Engineer: The target is a substrate-binding domain-containing protein: MKFRARKAIVGIAAIASLSFMSACGTTADSGKSSPSAENSAGGGSSKPEGPYRIATVPKVEGISWFEAMKEGVNEFNDAQGDAVDAWQIGPDTEDAAKQVQIIEDLIAQEVDAIVVVPNDPQALTPALKKARDRGIVVITHEAPALAGTDAIDYDLEAFDNAYFGEVMFEQLASCMEGEGTFVGMVGSLTSETHMAWYNAGVEWLEKNAPGITAVAPQPYEDSNDDAKARANALEILKAYPDLGGFVNGSVSANANMAAVLKEKDNKNVCMSGLSLPSVAGPYLEEGWIYSAQAWSPGAAGYAANELALKVLNGETIESGIDLNQEGYENVTIENGLVIGEAVLMLSKGQFPDGYPF

The starting design is an 86-residue minibinder: MYIFYGRGNRSHDEVARTFLAFIRLLKELAKASPEEREALKEEAQDAYDALVALSSFSANTILAKHEDKFDELDKMAEEYLKKVSS

The two are predicted to dock like this:
């Protein structure tokens, strides 16, 4: 018989992708004063005098994802010294109208650039156009449909979003062995990236694993809120006792479904989705999560601010530029869309020395 | 650990498709009639060899997570030999 089981050489730990490690060690809010104290005199438009003022507006403050982004923004601020005054300020809930209010306040403050992760790209468009009409540089993250429009200068993506969704769902299908039912959970159906991942992933399943079908016409929404994600996870398991798979766009969905599966000792649900190493890591090691996918929010926040600074400095923005972060050393630019190579695949056995973020 | 994937890297698609094809062929081989066994065994062996030859992080991760499937293939092959020789 020609068939032989072969043990692959597996579990060789490769740490080659850990450019983020220094960020965790520099909890040094290390004596740079808050920009809010004395920045009004410089007015953001005066190039020769005072630092450029760059505000980063996340979807929401207080969740692990955007706490990690804030660390990257603070690292960028520290690296630029007196040339830049960069900070993060976002709403206390995932709410596009609250993001608009923050953007309007930043316009009134005459900041030089705004980096924003939109809760709803279309809802933010009028405020972003207003910022640009005032000469403010506008960079978005996770809003590829705005690229090439008059609302923004550039959109930064960690990767091709269809590719990320395909990777997410092929991991789901591998765990499910090509058969069964699944359900999704995302932050919002208006989230461009979460739905791009989900839709590309569903298309991939239809072609490659047609034995896997959705139990609902669209994913559940959790608003990136842990309480909603947990309530949804409990509802899902009650509604679909034969569920074989779960896929998520939000970190809250990843964490809370894994926690509920563990609490119930339910080992019948394959999980694949967006997470952070520090969130997914314990569940990956215990087998509650099969695979998680990420990018570094800190690196993305840093890279987006670097891009804003290059635009402010009048540098040519073209394919091949280096945004000084791993995964962004050689970006591709297509019609105002700036695309990195920054997918992180998270699996059991990858974290013997702790989590990079 | 974990590995960065670049934009446009499609090896993960080929790894996943090859793995799922292998699993399907194992399930079919377990149910196969005598007339179907030799062709299905050859296809399953080709899928296994292709998966091993891909030598990527995704292939090695799948191989580690599903080591028992390769043991299952050997067991099914042994059962096939018993059925053919009797």
């Amino acid at each position: 018989m020609k068939f032989r089981a072969r043990k692959a050489i597996v579990g060789i730990a490769a740490i080659a992708s850990l450019s983020f490690m220094s960020a965790c060690g520099t909890t040094a809010d290390s004596g740079k004063s808050s920009p809010s104290a004395e920045n009004s005199a410089g007015g953001g438009s005066s190039k020769p005098e005072g630092p450029y003022r760059i505000a980063t507006v996340p979807k929401v403050e207080g969740i692990s994802w955007f706490e990690a982004m804030k660390e990257g923004v603070n690292e960028f601020n520290d690296a630029q010294g007196d040339a830049v005054d960069a900070w993060q300020i976002g709403p206390d809930t995932e709410d596009a109208a609250k993001q608009v209010q923050i953007i309007e306040d930043l316009i009134a403050q005459e900041v030089d650039a705004i980096v924003v992760v939109p809760n709803d790209p279309q809802a933010l468009t009028p405020a972003l156009k207003k910022a640009r009409d005032r000469g403010i540089v506008v960079i978005t993250h996770e809003a590829p449909a705005l690229a090439g429009t008059d609302a923004i200068d550039y959109d930064l993506e960690a990767f091709d979003n269809a590719y990320f969704g395909e990777v997410m769902f092929e991991q789901l299908a591998s765990c499910m062995e090509g058969e069964g039912t699944f359900v999704g959970m995302v932050g919002s159906l208006t989230s461009e990236t979460h739905m791009a991942w989900y839709n590309a992933g569903v298309e991939w399943l239809e072609k490659n694993a047609p034995g896997i079908t959705a139990v609902a016409p669209q994913p559940y929404e959790d608003s990136n809120d842990d309480a909603k994600a947990r309530a949804n996870a409990l509802e899902i398991l009650k509604a679909y006792p034969d569920l074989g798979g779960f896929v998520n766009g939000s970190v809250s969905a990843n964490a809370n479904m894994a926690a509920v599966l563990k609490e119930k000792d339910n080992k019948n649900v394959c999980m694949s989705g967006l997470s952070l190493p520090s969130v997914a890591g314990p569940y990956l090691e215990e087998g509650w999560i099969y695979s998680a996918q990420a990018w570094s929010p800190g690196a993305a926040g840093y890279a987006a601010n670097e891009l804003a600074l290059k635009v402010l400095n009048g540098e040519t923005i073209e394919s091949g530029i280096d945004l000084n972060q791993e995964g962004y050393e050689n970006v591709t630019i297509e019609n105002g869309l700036v695309i990195g190579e920054a997918v992180l695949m998270l699996s059991k056995g990858q974290f013997p020395d702790g989590y990079p973020f | 650990m974990y590995i960065f994937y670049g934009r446009g890297n499609r090896s993960h698609d080929e790894v996943a498709r090859t793995f799922l094809a292998f699993i399907r062929l194992l399930k079919e081989l377990a149910k196969a009639s005598p007339e179907e066994r030799e062709a299905l065994k050859e296809e399953a062996q080709d899928a296994y060899d292709a998966l091993v030859a891909l030598s990527s992080f995704s292939a090695n991760t799948i191989l580690a997570k599903h080591e028992d499937k390769f043991d299952e293939l050997d067991k099914m092959a042994e059962e096939y030999l018993k059925k053919v020789s009797s």

How does it sit?

Analyst: Every structure and effect on binding here is a model's informed guess, not a measurement. The binder's short strand pairs with the target's strand at V343 and M345. Its first helix lies along target E170, S174 and W204, while its other helices reach target Y290 and the N-terminal tail.

Engineer: The first design makes N9V, L29E, Q45M and H66I. Binder N9 and H66 hydrogen-bond to target Y163 and Y290 respectively, Q45 rests on target F3, and L29 has no steady contact. Is the complex strengthened or weakened?

Analyst: It is predicted to weaken, and no reliable pose emerges. Isoleucine cannot reproduce the histidine's hydrogen bond, which may contribute. The starting design remains the template, the best so far.

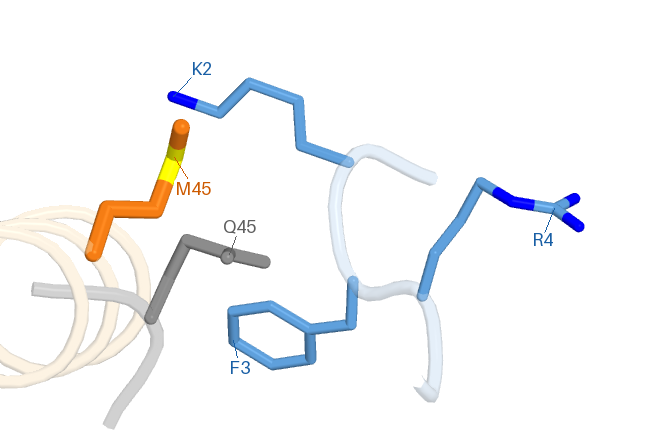
Q45M overlaid on the template's pose near target K2, F3 and R4, with the old side chain gray, the new one orange and target residues blue. Each close-up shows one of several predicted models, with close polar atoms joined by dashes; the text follows the consensus of the predictions, so the two can differ.

Engineer: Next come Y2I, Q45T, T61F and K65F. Y2 nestles against target L344, L346, F351 and P356, and Q45 against F3. T61 grazes target S347, and K65 hydrogen-bonds to the backbone of target Y290. Should I expect binding to change?

Analyst: Yes, for the worse, with no dependable placement. Shrinking Y2 may underfill a hydrophobic patch, and phenylalanine lacks lysine's hydrogen-bonding tip.

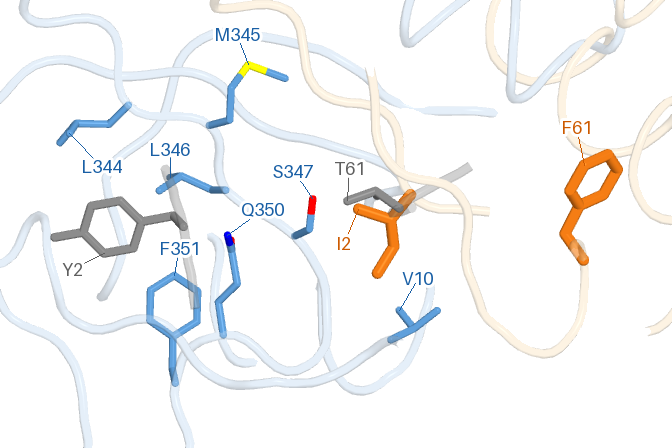
Y2I and T61F overlaid on the template's pose near target L344, L346, S347 and F351.

Engineer: Consider R7L, L20M, V52S and L81F. R7 forms salt bridges with target D160 and E334, L20 touches target A173 and E177, L81 meets target M1, and V52 has no lasting contact. Does the target get a stronger partner?

Analyst: No, a weaker one in the prediction, and its position is uncertain. Removing a positive charge beside acidic residues is a plausible cause.

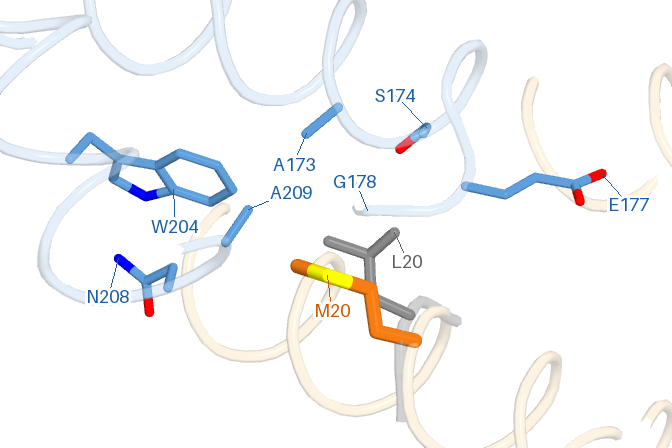
L20M near target A173, E177 and W204.

Engineer: Sort F4Y, G6I, R7K and K41I as stronger, weaker or unchanged. F4 lies against target E326, A342 and L344, and G6 skims target Y163 and E341. R7 has its salt bridges, and K41 touches target M1 and F3.

Analyst: Much stronger, as modelled, and this becomes the template. The strand shifts: Y4 now pairs with target M345 and I6 with V343, backbone bonds previously made by binder I3 and Y5. I6 also packs against target V167, V343 and M345, while I3 gains target P277 and L344. K7 pairs with target E326 and E329, and I41 has no steady contact. A hydrophobic side chain where glycine had none may favor this alignment, though no substitution is tested alone.

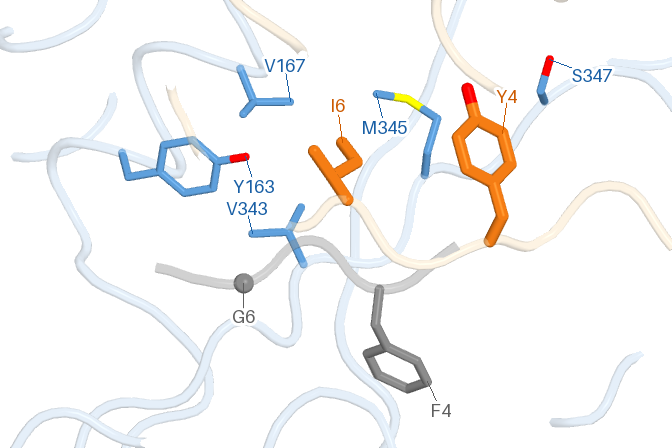
F4Y and G6I near target V167, V343 and M345, with the old binder overlaid on the new pose.

Engineer: Do E67M, K69I and E78V strengthen or weaken the complex? K69 forms a salt bridge with target E177, E78 brushes target F3, and E67 has no regular partner.

Analyst: They weaken it greatly in the prediction, leaving no clear pose. Isoleucine cannot pair with glutamate, and losing charged residues may also unsettle the binder's third helix.

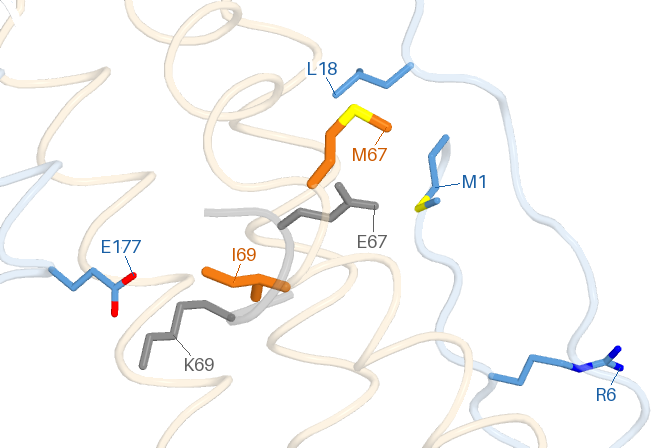
E67M and K69I near target R6 and E177.

Engineer: Should I expect I6V, L20V and K65M to leave binding intact? I6 sits among target V167, V343 and M345, L20 on target A173 and E177, and K65 on target Y290.

Analyst: Expect a large change for the worse, without a trustworthy pose. Both valines offer less packing surface, and methionine cannot replace lysine's hydrogen bond; any of these could matter.

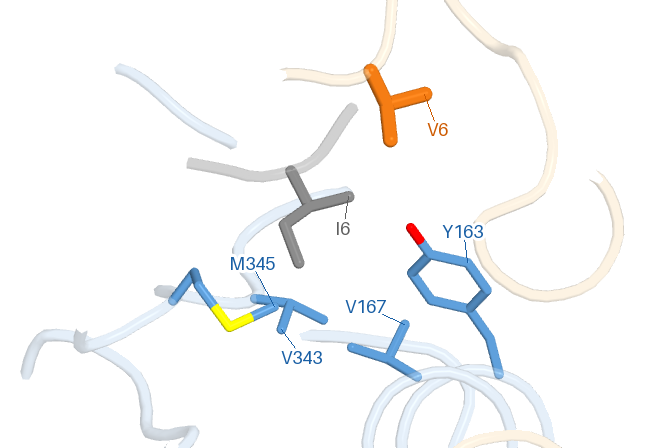
I6V overlaid on the template's pose near target V167, V343 and M345.

Engineer: Could you check whether Q45I and K65A give a stronger partner? Q45 now just skims target F3 and R4, while K65 packs against and hydrogen-bonds to target Y290.

Analyst: No, a far weaker one is predicted, with no settled placement. K65 is the likelier cause because it has more contact to lose, but Q45 changes too.

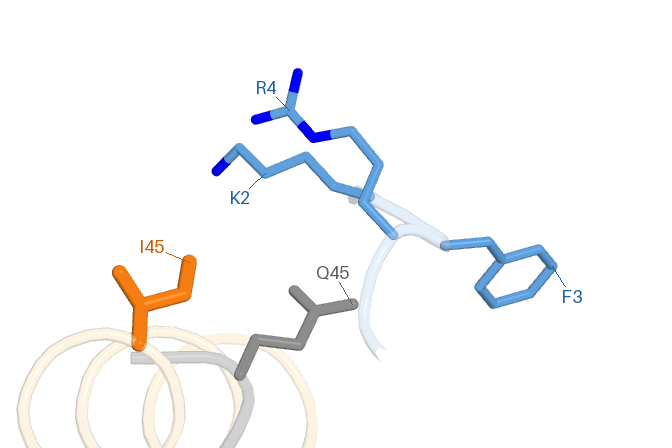
Q45I overlaid on the template's pose near target F3 and R4.

Engineer: Which bin suits G8H and D13H: stronger, weaker or unchanged? G8 grazes target E341, and D13 hydrogen-bonds to target W204.

Analyst: A stronger predicted binder, so both are carried forward. H13 packs against target Y163 and E166 and hydrogen-bonds to E166 and E170. Replacing a negative charge with a hydrogen-bond donor probably suits this acidic patch. H8 makes no steady contact here, and the gain comes despite K7 losing its salt bridges.

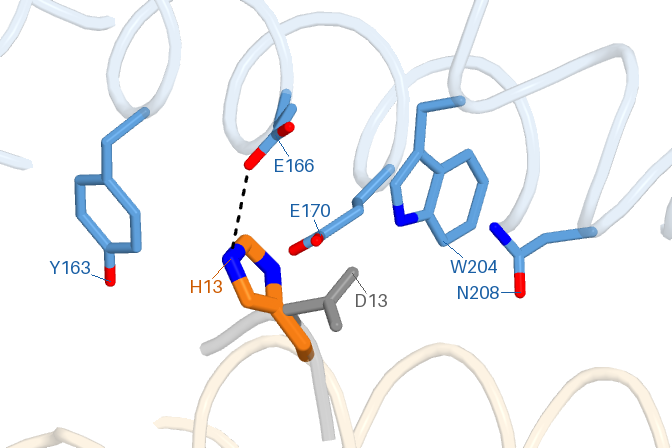
D13H near target Y163, E166, E170 and W204.

Engineer: Do K27F and Y48A strengthen or weaken the complex? K27 bonds to the backbone of target E177 and pairs with E179. Y48 rests on target R6 and V10.

Analyst: The modelled complex weakens sharply and has no reliable arrangement. Phenylalanine can make neither polar interaction, and alanine removes a broad packing surface, so either could be responsible.

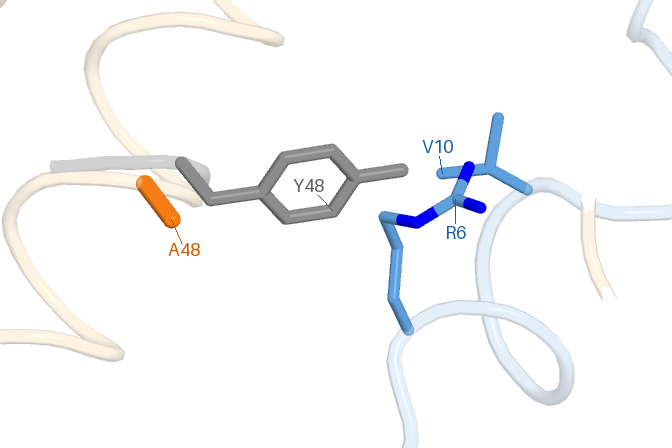
Y48A overlaid on the template's pose near target R6 and V10.

Engineer: Will K7L, Q45P and E67D leave binding intact? Binder K7 now touches target E341, Q45 leans on target F3, and E67 brushes target R6.

Analyst: Predicted binding gets far worse, and the pose is unresolved. Proline may disrupt the second helix, while leucine again strips the charge from position 7.

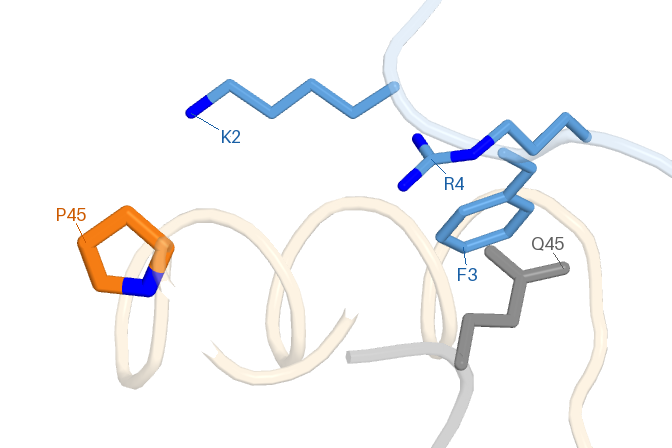
Q45P overlaid on the template's pose near target F3 and R4.

Engineer: Do H12Q, N60R and A64R give the target a stronger partner? H12 hydrogen-bonds to target E170; the other two have no steady contact.

Analyst: Yes, a stronger one is predicted, and it becomes the template. Q12 keeps the bond to E170, R60 finds no lasting partner, R64 only grazes target S347, and binder D74 gains contact with target F3. These small differences do not clearly explain the gain.

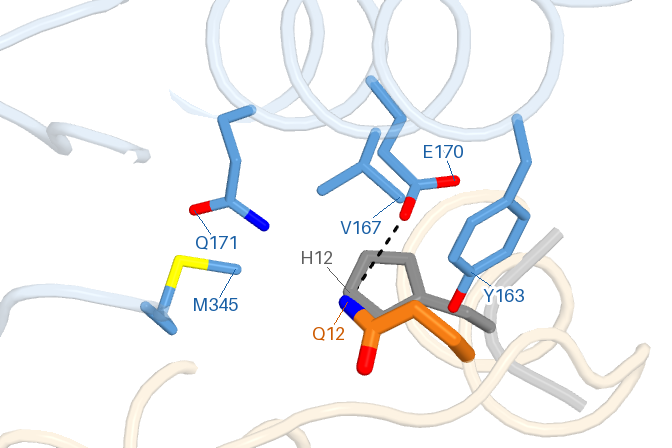
H12Q near target V167, E170 and Q171.

Engineer: Sort R24Q, K65L and A77M as stronger, weaker or unchanged. R24 skims target N208, K65 holds target Y290, and A77 touches target F3.

Analyst: Much weaker, as computed, with no convincing pose. Phenylalanine, methionine, alanine and leucine at position 65 all appear in losing designs. That suggests lysine's hydrogen bond matters, although other substitutions always accompany them.

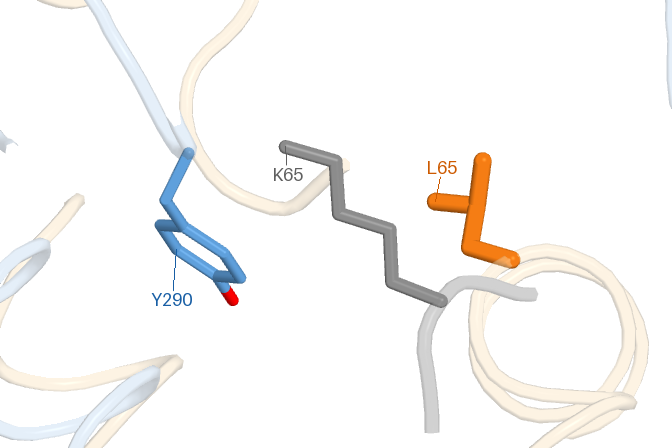
K65L overlaid on the template's pose beside target Y290.

Engineer: Do Y5R, A16I and I62L strengthen or weaken the complex? Y5 lies on target E326, A342 and L344, A16 on target E170 and W204, and I62 brushes target S174 and Y290.

Analyst: They are predicted to weaken it greatly. R5 gains a salt bridge with target E329 but leaves E326, while I16 and L62 keep the same neighbors. Binder I3, K7 and Q12 lose contacts with target L344, E341 and E170 respectively. Losing the aromatic ring or crowding position 16 may disturb the fit more than the new salt bridge repays.

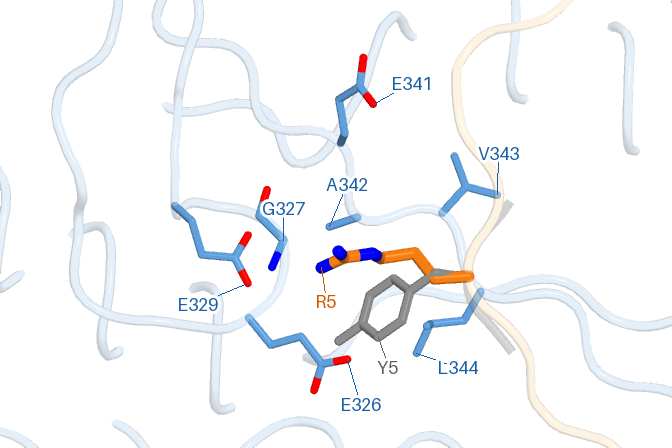
Y5R near target E326, E329, A342 and L344.

Engineer: Which design is best overall?

Analyst: The template carrying F4Y, G6I, R7K, G8H, H12Q, D13H, K41I, N60R and A64R. It is predicted to bind far better than the start, with a confidently modelled interface: MYIYYIKHNRSQHEVARTFLAFIRLLKELAKASPEEREALIEEAQDAYDALVALSSFSARTILRKHEDKFDELDKMAEEYLKKVSS

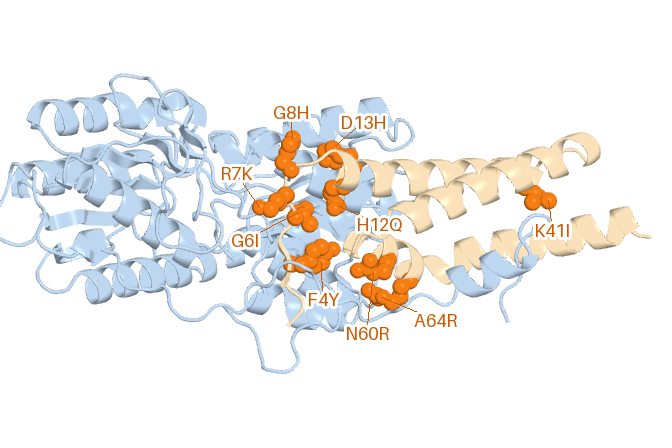
The final complex, with the target pale blue, the binder pale orange and side chains differing from the start as orange spheres.

Engineer: What does this target want from a binder?

Analyst: The predictions favor a strand pairing with target M345 and V343 through binder Y4 and I6, with hydrophobic bulk at positions 3 and 6 and an aromatic ring at 5. On the first helix, they favor hydrogen-bond donors at 12 and 13 facing the acidic patch around target E170, with small A16 and larger L20 against target W204. Lysines at binder positions 7, 27 and 69 meet target E341, E179 and E177 respectively, while K65 and H66 hold target Y290.

They argue against making those lysines hydrophobic, shrinking the packing residues, placing an acid at 13 or putting proline in the second helix. Because the substitutions come in groups, each preference remains an inference.